Biochemist: What surface does this nanobody cover on its target, a J domain-containing protein from Planctomycetota?

The target: MTMKQDPYELLGIERTFEIDPDLLQKRYVALSAQHHPDKFVDPIEQMDAAEMSSSINTAFQSLKDDELRANVLLELMGGPTKEQDKSLPPTLLMEMMEVREEMEEAVEQKNNDVVQKLRQWAIEEREEYLGMLGQLFAKIGKDQVTEEQGKQIRLHLNSLRYIERMLEQTPEEV

The starting nanobody: QVQLQESGGGLVQAGGSLRLSCAASGNSSSEYTAGWYRQAPGKEREFVAAITPSGRTYYADSVKGRFTISRDNAKNTVYLQMNSLKPEDTAVYYCASKSDLYWGQGTQVTVSS

A model of the two together, with the target as the first chain:
């Protein structure tokens, strides 16, 4: 999917990592209503409205999720994509190997207490990464990222993706 | 919030030894992997060694057999014993904790030929 338009610009919200979710929703609803195809009789106008509605929805989805929003923001600021920089901290990889081993054993033994403990650990890690991302973005403000800033943010995003994958691949209970 | 403080760096002759310490304070947990990295002038920061909560250790090939990482969980401190030091080991050494989210300020190690 190519992003041909800045979703912050399309939705008319400030280009920041921290956003007001109620404002995001309000802008989405208002713009969706304004460009609803049913408001038009002319077939060309209906097609234009449908295309705009699709763009509005895509923009909303990309900003609604914290991880997706951080990736979008980094790219807009001139930073590397996941495809351009796949770096992960070696210590995260080592730690995740041990966590995955413990989780696999807990699932096999149907030990729900350990499964919950490990999932809670991952949720807390996720919160830490999101907090660090927010601090980094706030420090940079509206500027383009330097090479070093872009690499640092990308490393945290890759790490966050790894944590989220663990949560997605494990049961919520056993 | 975690604060990490390295110590034990200095100037040493090639073939010598140094022991680095990394003391953690705040709400740091010994349940996370801790590690050492180094950065020589004009080079990228590189991995040196790590120790997991279970006590497994990992080393970069360039230091294997010469460096030993250890941890005293009661003191919330990680150590790097560096033996048979070479001039190419000259760098600022940084400790890191909690999946490299927290870093110390670094300690200089200089190995003279």
């Amino acid at each position: 999917m190519t992003m041909k338009q800045d979703p912050y610009e399309l939705l008319g919200i400030e280009r920041t990592f921290e956003i007001d979710p109620d404002l995001l929703q309000k802008r989405y609803v208002a713009l969706s209503a304004q460009h609803h195809p049913d408001k038009f009789v002319d077939p060309i106008e209906q097609m234009d409205a449908a295309e705009m509605s699709s763009s509005i929805n895509t923009a909303f989805q990309s900003l609604k999720d914290d991880e997706l929003r951080a990736n979008v923001l980094l790219e807009l600021m001139g930073g590397p994509t996941k495809e351009q920089d796949k770096s992960l901290p070696p210590t995260l990889l080592m730690e995740m190997m041990e966590v995955r081993e413990e989780m696999e054993e807990a699932v096999e033994q149907k030990n729900n207490d350990v499964v919950q403990k490990l999932r809670q650990w991952a949720i807390e890690e996720r919160e830490e990464y999101l907090g660090m991302l927010g601090q980094l973005f706030a420090k940079i403000g509206k500027d383009q990222v330097t090479e070093e800033q872009g690499k640092q943010i990308r490393l945290h995003l890759n790490s966050l993706r790894y944590i989220e994958r663990m949560l997605e691949q494990t049961p919520e209970e056993v | 919030q975690v604060q990490l403080q390295e110590s034990g760096g200095g100037l040493v002759q090639a073939g010598g030894s140094l022991r680095l310490s990394c003391a953690a304070s705040g709400n740091s947990s010994s349940e996370y992997t801790a590690g050492w990295y180094r950065q020589a002038p004009g080079k990228e920061r590189e991995f040196v060694a790590a120790i997991t909560p279970s006590g497994r250790t990992y080393y970069a090939d360039s230091v294997k057999g010469r460096f030993t990482i250890s941890r005293d969980n009661a003191k919330n401190t990680v150590y790097l014993q560096m033996n048979s030091l070479k001039p190419e080991d000259t760098a600022v050494y940084y400790c890191a904790s909690k999946s490299d989210l927290y870093w110390g300020q670094g300690t200089q190690v200089t190995v003279s030929s």

Structural biologist: A mostly helical face, rich in glutamates with hydrophobic side chains among them. Every structure and outcome here is predicted, so real binding may differ. Numbering runs sequentially along each chain, with no antibody scheme.

Biochemist: Call the best design so far the reference. In CDR1, Y32 only grazes the target's E95, W121 and E125. Is binding up, down or flat after Y32R?

Structural biologist: Up, in the prediction, and this becomes the reference. R32 lies against target W121. Arginine can stack on an aromatic ring, and its charge probably suits the acidic surroundings.

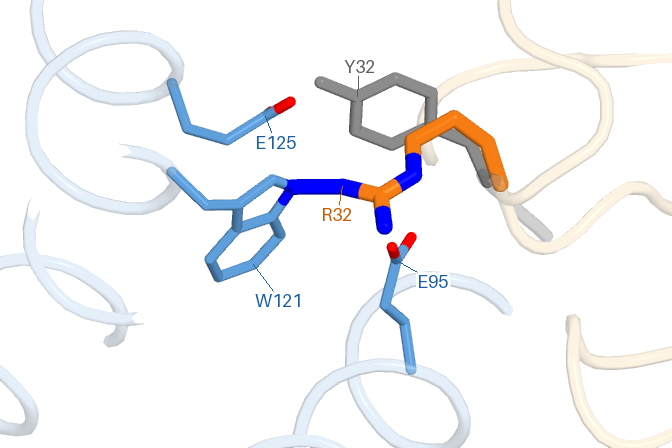
Y32R, with the old side chain gray, the new one orange, and target E95, W121 and E125 blue. Throughout, dashed lines are the polar contacts of just the one model drawn; the text goes by what most predictions agree on, which may be fewer bonds.

Biochemist: Y58 in CDR2 rests on target M94, and L101 in CDR3 on target Y129. Suppose Y58G and L101I are present. Is this a poorer binder?

Structural biologist: Yes, it is predicted to be poorer, so both are dropped. I101 still meets Y129, but G58 hardly reaches M94, and binder F47 loses that methionine too. Uncovering M94 may be the cost, though neither mutation is isolated.

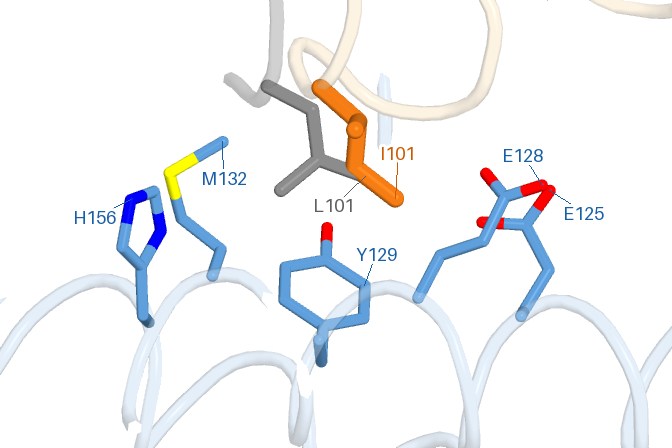
L101I beside target E125, E128, Y129, M132 and H156.

Biochemist: P53 in CDR2 just brushes target E98. Would you expect P53L to loosen the hold?

Structural biologist: No, the modelled hold tightens, and L53 joins the reference. Leucine scarcely touches E98 either, but binder R32 gains target V99 and a salt bridge to E102, while the binder's S30 backbone hydrogen-bonds to target W121. Removing proline may let the loops settle better.

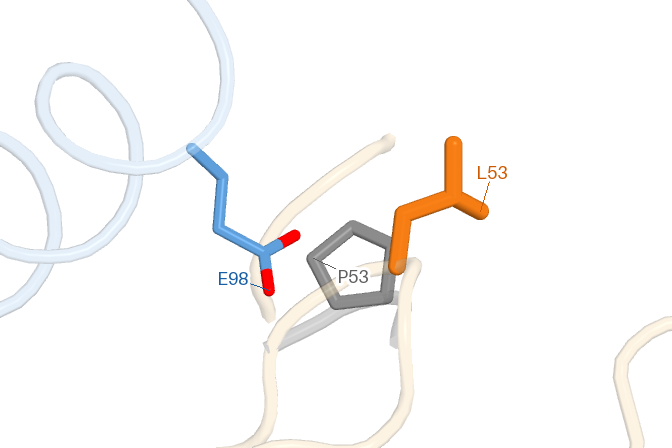
P53L near target E98.

Biochemist: Binder Y58 covers target M94, and K98 in CDR3 forms salt bridges with target E125 and E128. Up, down or flat with Y58K and K98A?

Structural biologist: Predicted binding is down, and the reference stands. The nanobody adopts a different pose, with K58 on target M47 and A98 on target D48. Changing both anchors together may leave the original site less favorable.

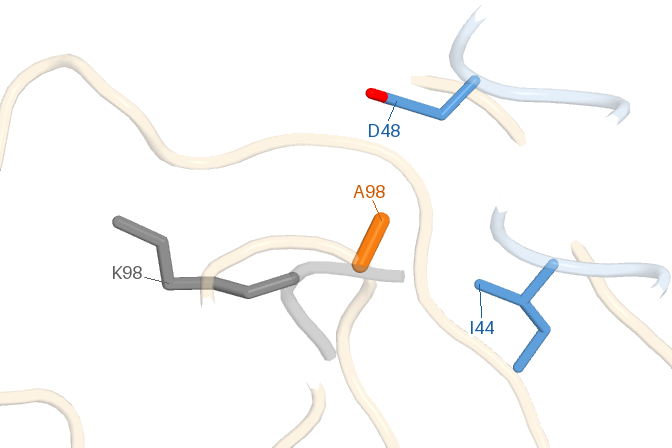
K98A with target I44 and D48, the old binder laid onto the new pose.

Biochemist: T33 in CDR1 sits against target T91 and E95, with a backbone hydrogen bond to E95. Suppose it carries T33D. Is the binder poorer?

Structural biologist: Yes, by the prediction, so T33 stays. D33 puts negative charge close to target E95 and E125, and binder R32 loses its contact with E95 and V99. Repulsion probably outweighs the new contacts made by binder L53.

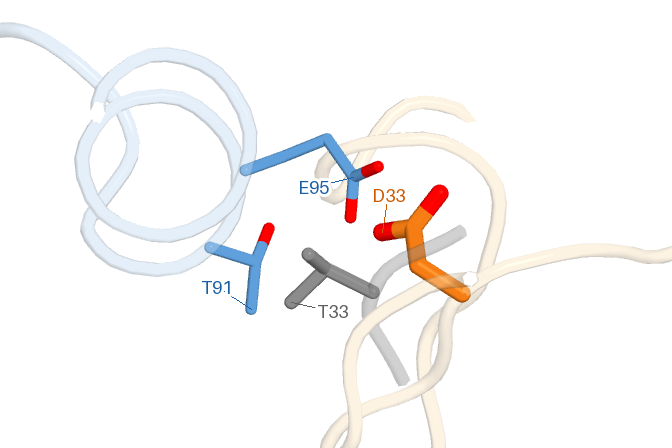
T33D beside target T91 and E95.

Biochemist: Binder Y58 touches target M94, and binder L101 now lies among target E128, Y129, M132 and H156. Would Y58W with L101F loosen the hold?

Structural biologist: Yes, the computed hold loosens, and neither is kept. W58 retains M94, while F101 loses E128 but adds target P89, L155 and S159. The contacts don't explain the decline; reaching more residues need not mean fitting better.

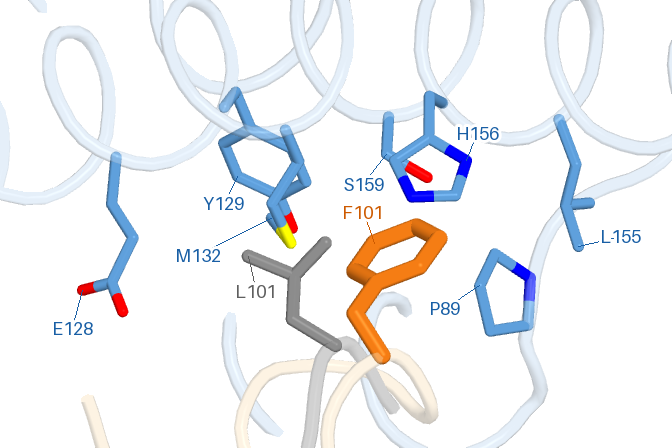
L101F among target P89, E128, Y129, M132, L155, H156 and S159.

Biochemist: S54 in CDR2 hydrogen-bonds to target E98 through both backbone and side chain. Up, down or flat after S54Y?

Structural biologist: Down, as modelled, leaving the reference unchanged. Y54 leans on target E98 and E102 and hydrogen-bonds to E102, but the bonds to E98 disappear. Binder S30 and R32 also lose contacts, so the ring may disturb the seating of CDR1.

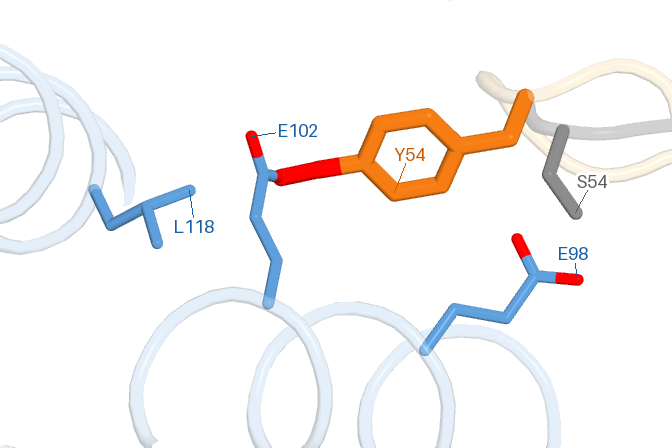
S54Y with target E98, E102 and L118.

Biochemist: Binder S54 still bonds to target E98, and binder K98 pairs with target E125 and E128. Suppose S54R and K98A come together. A poorer binder?

Structural biologist: No, a better one is predicted, and both enter the reference. R54 keeps the backbone bond to E98 and forms salt bridges with target E101 and E105. A98 nestles against target T91 and E95, its backbone bonding to T91 and L92, while framework Y37 gains target P90 and T91. Matching charges and a closer approach could both help, but I can't separate their contributions.

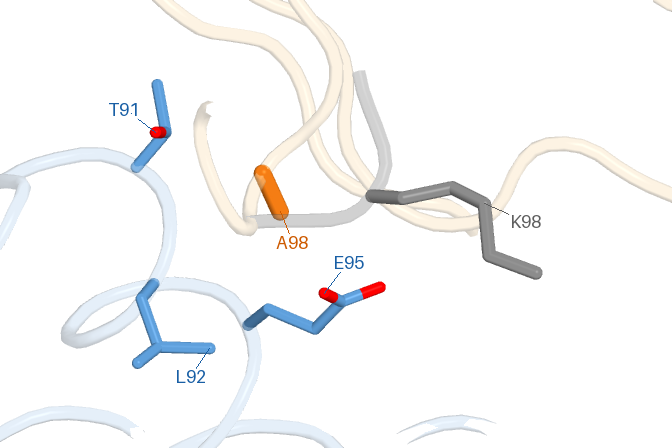
K98A with target T91, L92 and E95, the old binder laid onto the new pose.

Biochemist: R56 in CDR2 has a salt bridge to target E101. Would you expect R56N to loosen the hold?

Structural biologist: Yes, the predicted hold is far weaker, so R56 stays. No reliable pose emerges from which to read new contacts. Positive charge may matter beside these glutamates, though that bridge alone hardly explains so large a loss.

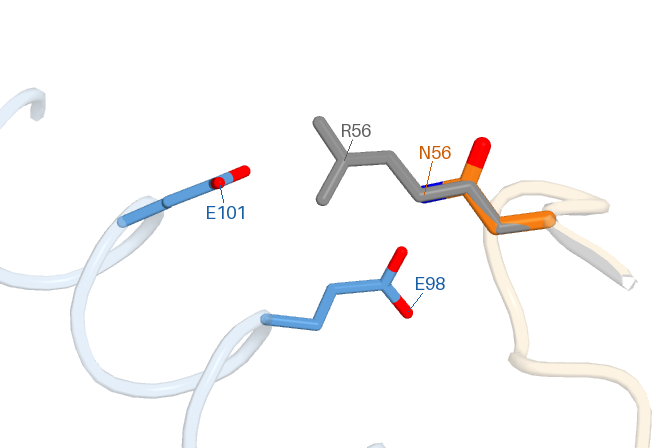
R56N with target E98 and E101, the variant laid onto the earlier design's pose.

Biochemist: Binder Y58 still rests on target M94. Up, down or flat with Y58K alone?

Structural biologist: About flat in the prediction, and the reference keeps tyrosine. K58 also lies on M94, presumably using its hydrocarbon stem, and binder A50 gains that methionine as F47 loses it. A ring seems unnecessary at position 58 in this design.

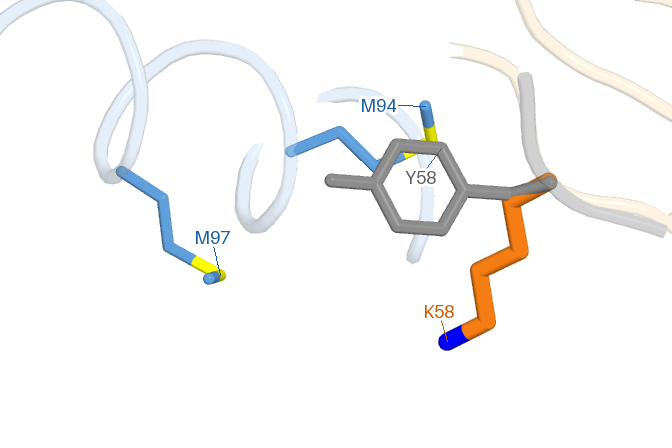
Y58K beside target M94 and M97.

Biochemist: E31 in CDR1 has no lasting contact with the target. Suppose E31I is present. Is the binder poorer?

Structural biologist: No, it is expected to be about as good, and the mutation isn't carried forward. I31 finds no steady partner either. Binder D100 gains hydrogen bonds to target Y129 and H156, without evident benefit.

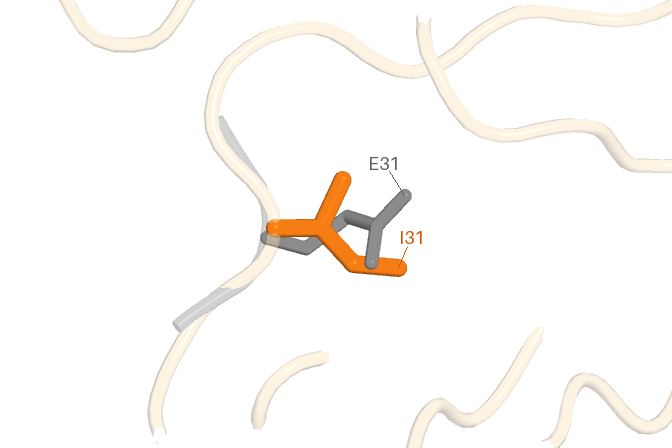
E31I, with no target residue close enough to draw.

Biochemist: G35 in CDR1 skims target T91. Would G35S loosen the hold?

Structural biologist: Yes, it loosens in the model, so glycine remains. S35 also only skims T91, but the pose shifts. Binder R32 trades target E102 for E125, and binder Y37 loses target P90. Even a small side chain here may upset how the nanobody sits.

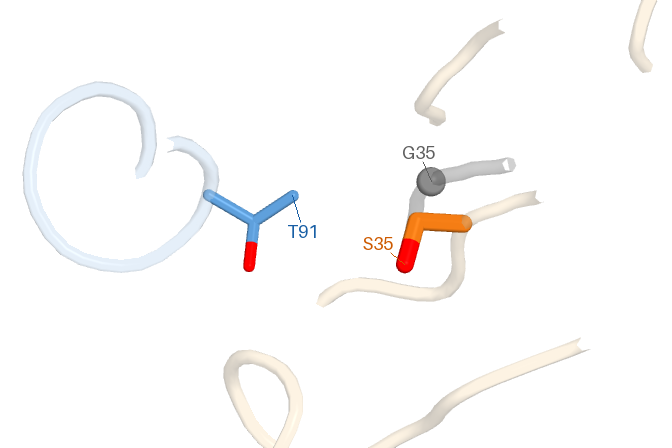
G35S near target T91.

Biochemist: T52 in CDR2 presses against target E98 and hydrogen-bonds to it. Up, down or flat after T52N?

Structural biologist: Predicted binding is sharply down, and T52 stays. This design can't be placed on the target with confidence. Asparagine can donate hydrogen bonds too, so threonine's shape and the position of its hydroxyl are probably what count.

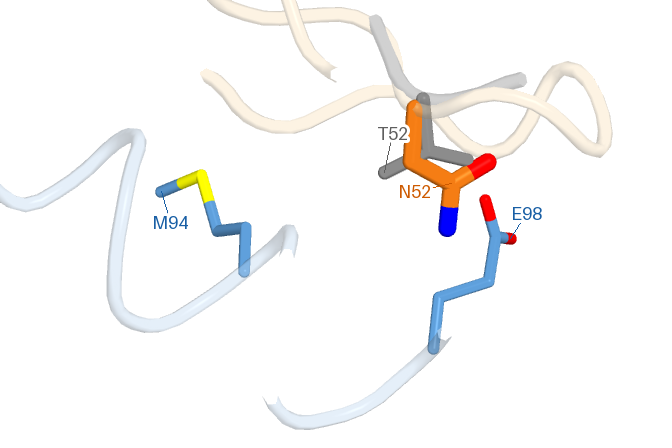
T52N with target M94 and E98, the variant laid onto the earlier design's pose.

Biochemist: S30 in CDR1 now has no steady contact, and D100 in CDR3 touches target P89. Suppose S30G and D100L are combined. A poorer binder?

Structural biologist: No, the prediction is a better one, and it becomes the reference. G30 has no steady contact, L100 still meets P89, and binder Y37 loses target P90. Those contacts explain little. Leucine may suit proline's nonpolar ring while removing a negative charge near an acidic target, but glycine's flexibility could also contribute.

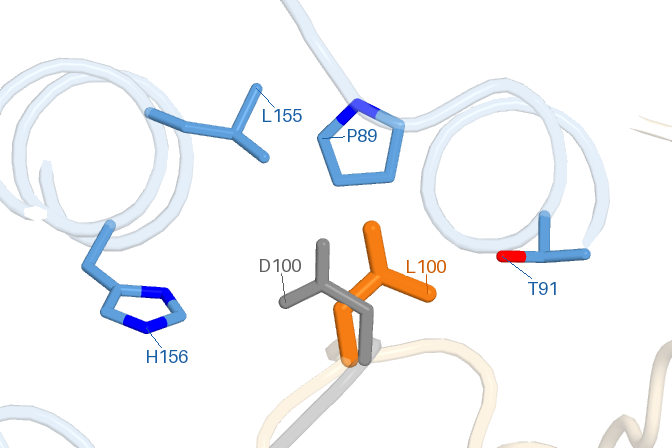
D100L with target P89, T91, L155 and H156.

Biochemist: A34 in CDR1 makes no consistent target contact. Would you expect A34M to loosen the hold?

Structural biologist: No, the computed hold is about unchanged, and the reference keeps alanine. M34 doesn't engage the target either. Binder R54 loses its bridge to target E101, apparently at little cost.

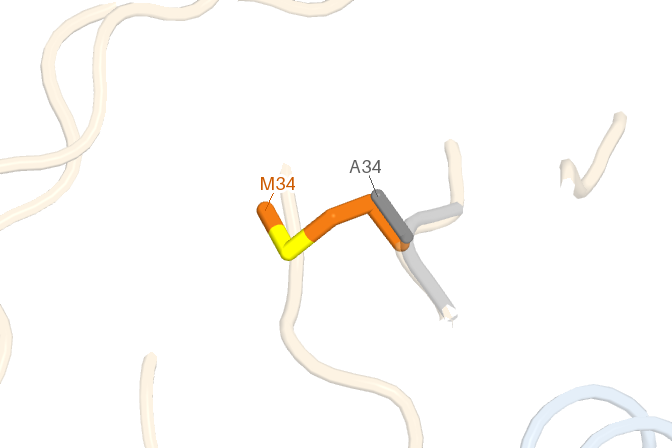
A34M, with no target residue near enough to show.

Biochemist: Which design is best overall?

Structural biologist: The one carrying S30G, Y32R, P53L, S54R, K98A and D100L. It is predicted to bind far better than the start, with a confidently modelled interface.

Its sequence: QVQLQESGGGLVQAGGSLRLSCAASGNSSGERTAGWYRQAPGKEREFVAAITLRGRTYYADSVKGRFTISRDNAKNTVYLQMNSLKPEDTAVYYCASASLLYWGQGTQVTVSS

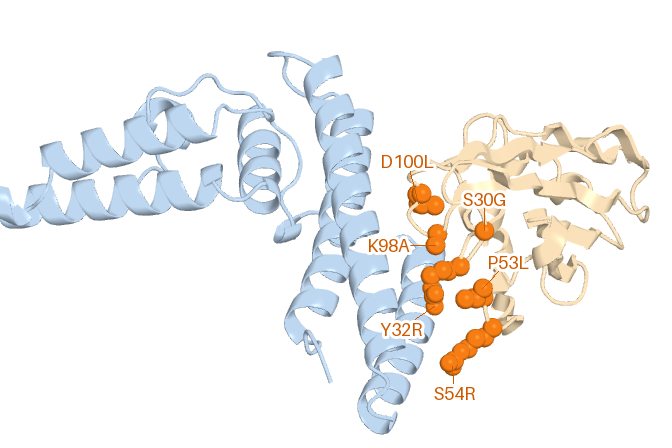
The final complex, with the target pale blue, the binder pale orange, and side chains that differ from the start as orange spheres.

Biochemist: So what does this target want from a binder?

Structural biologist: The predictions favor positive charge facing its glutamates: binder R32 reaches target E102 while lying on W121, and binder R54 reaches E101, E102 and E105. They favor keeping binder R56, along with threonines at 33 and 52 against target E95 and E98, and they prefer leucine to proline at 53.

Target M94 seems to want nonpolar cover, supplied by binder F47 and Y58, although lysine also serves at 58. In CDR3, L101 and Y102 hold the patch around target E128, with L101 reaching Y129 and M132. Small A98 by target T91 and hydrophobic L100 on target P89 belong to the best design, but like R54 they are favored only as parts of paired mutations, and K98A fares worse when paired with Y58K.

On the binder, the predictions argue against an acid at 33, serine at 35, tyrosine at 54, the Y58G/L101I and Y58W/L101F pairs, and above all asparagine at 52 or 56.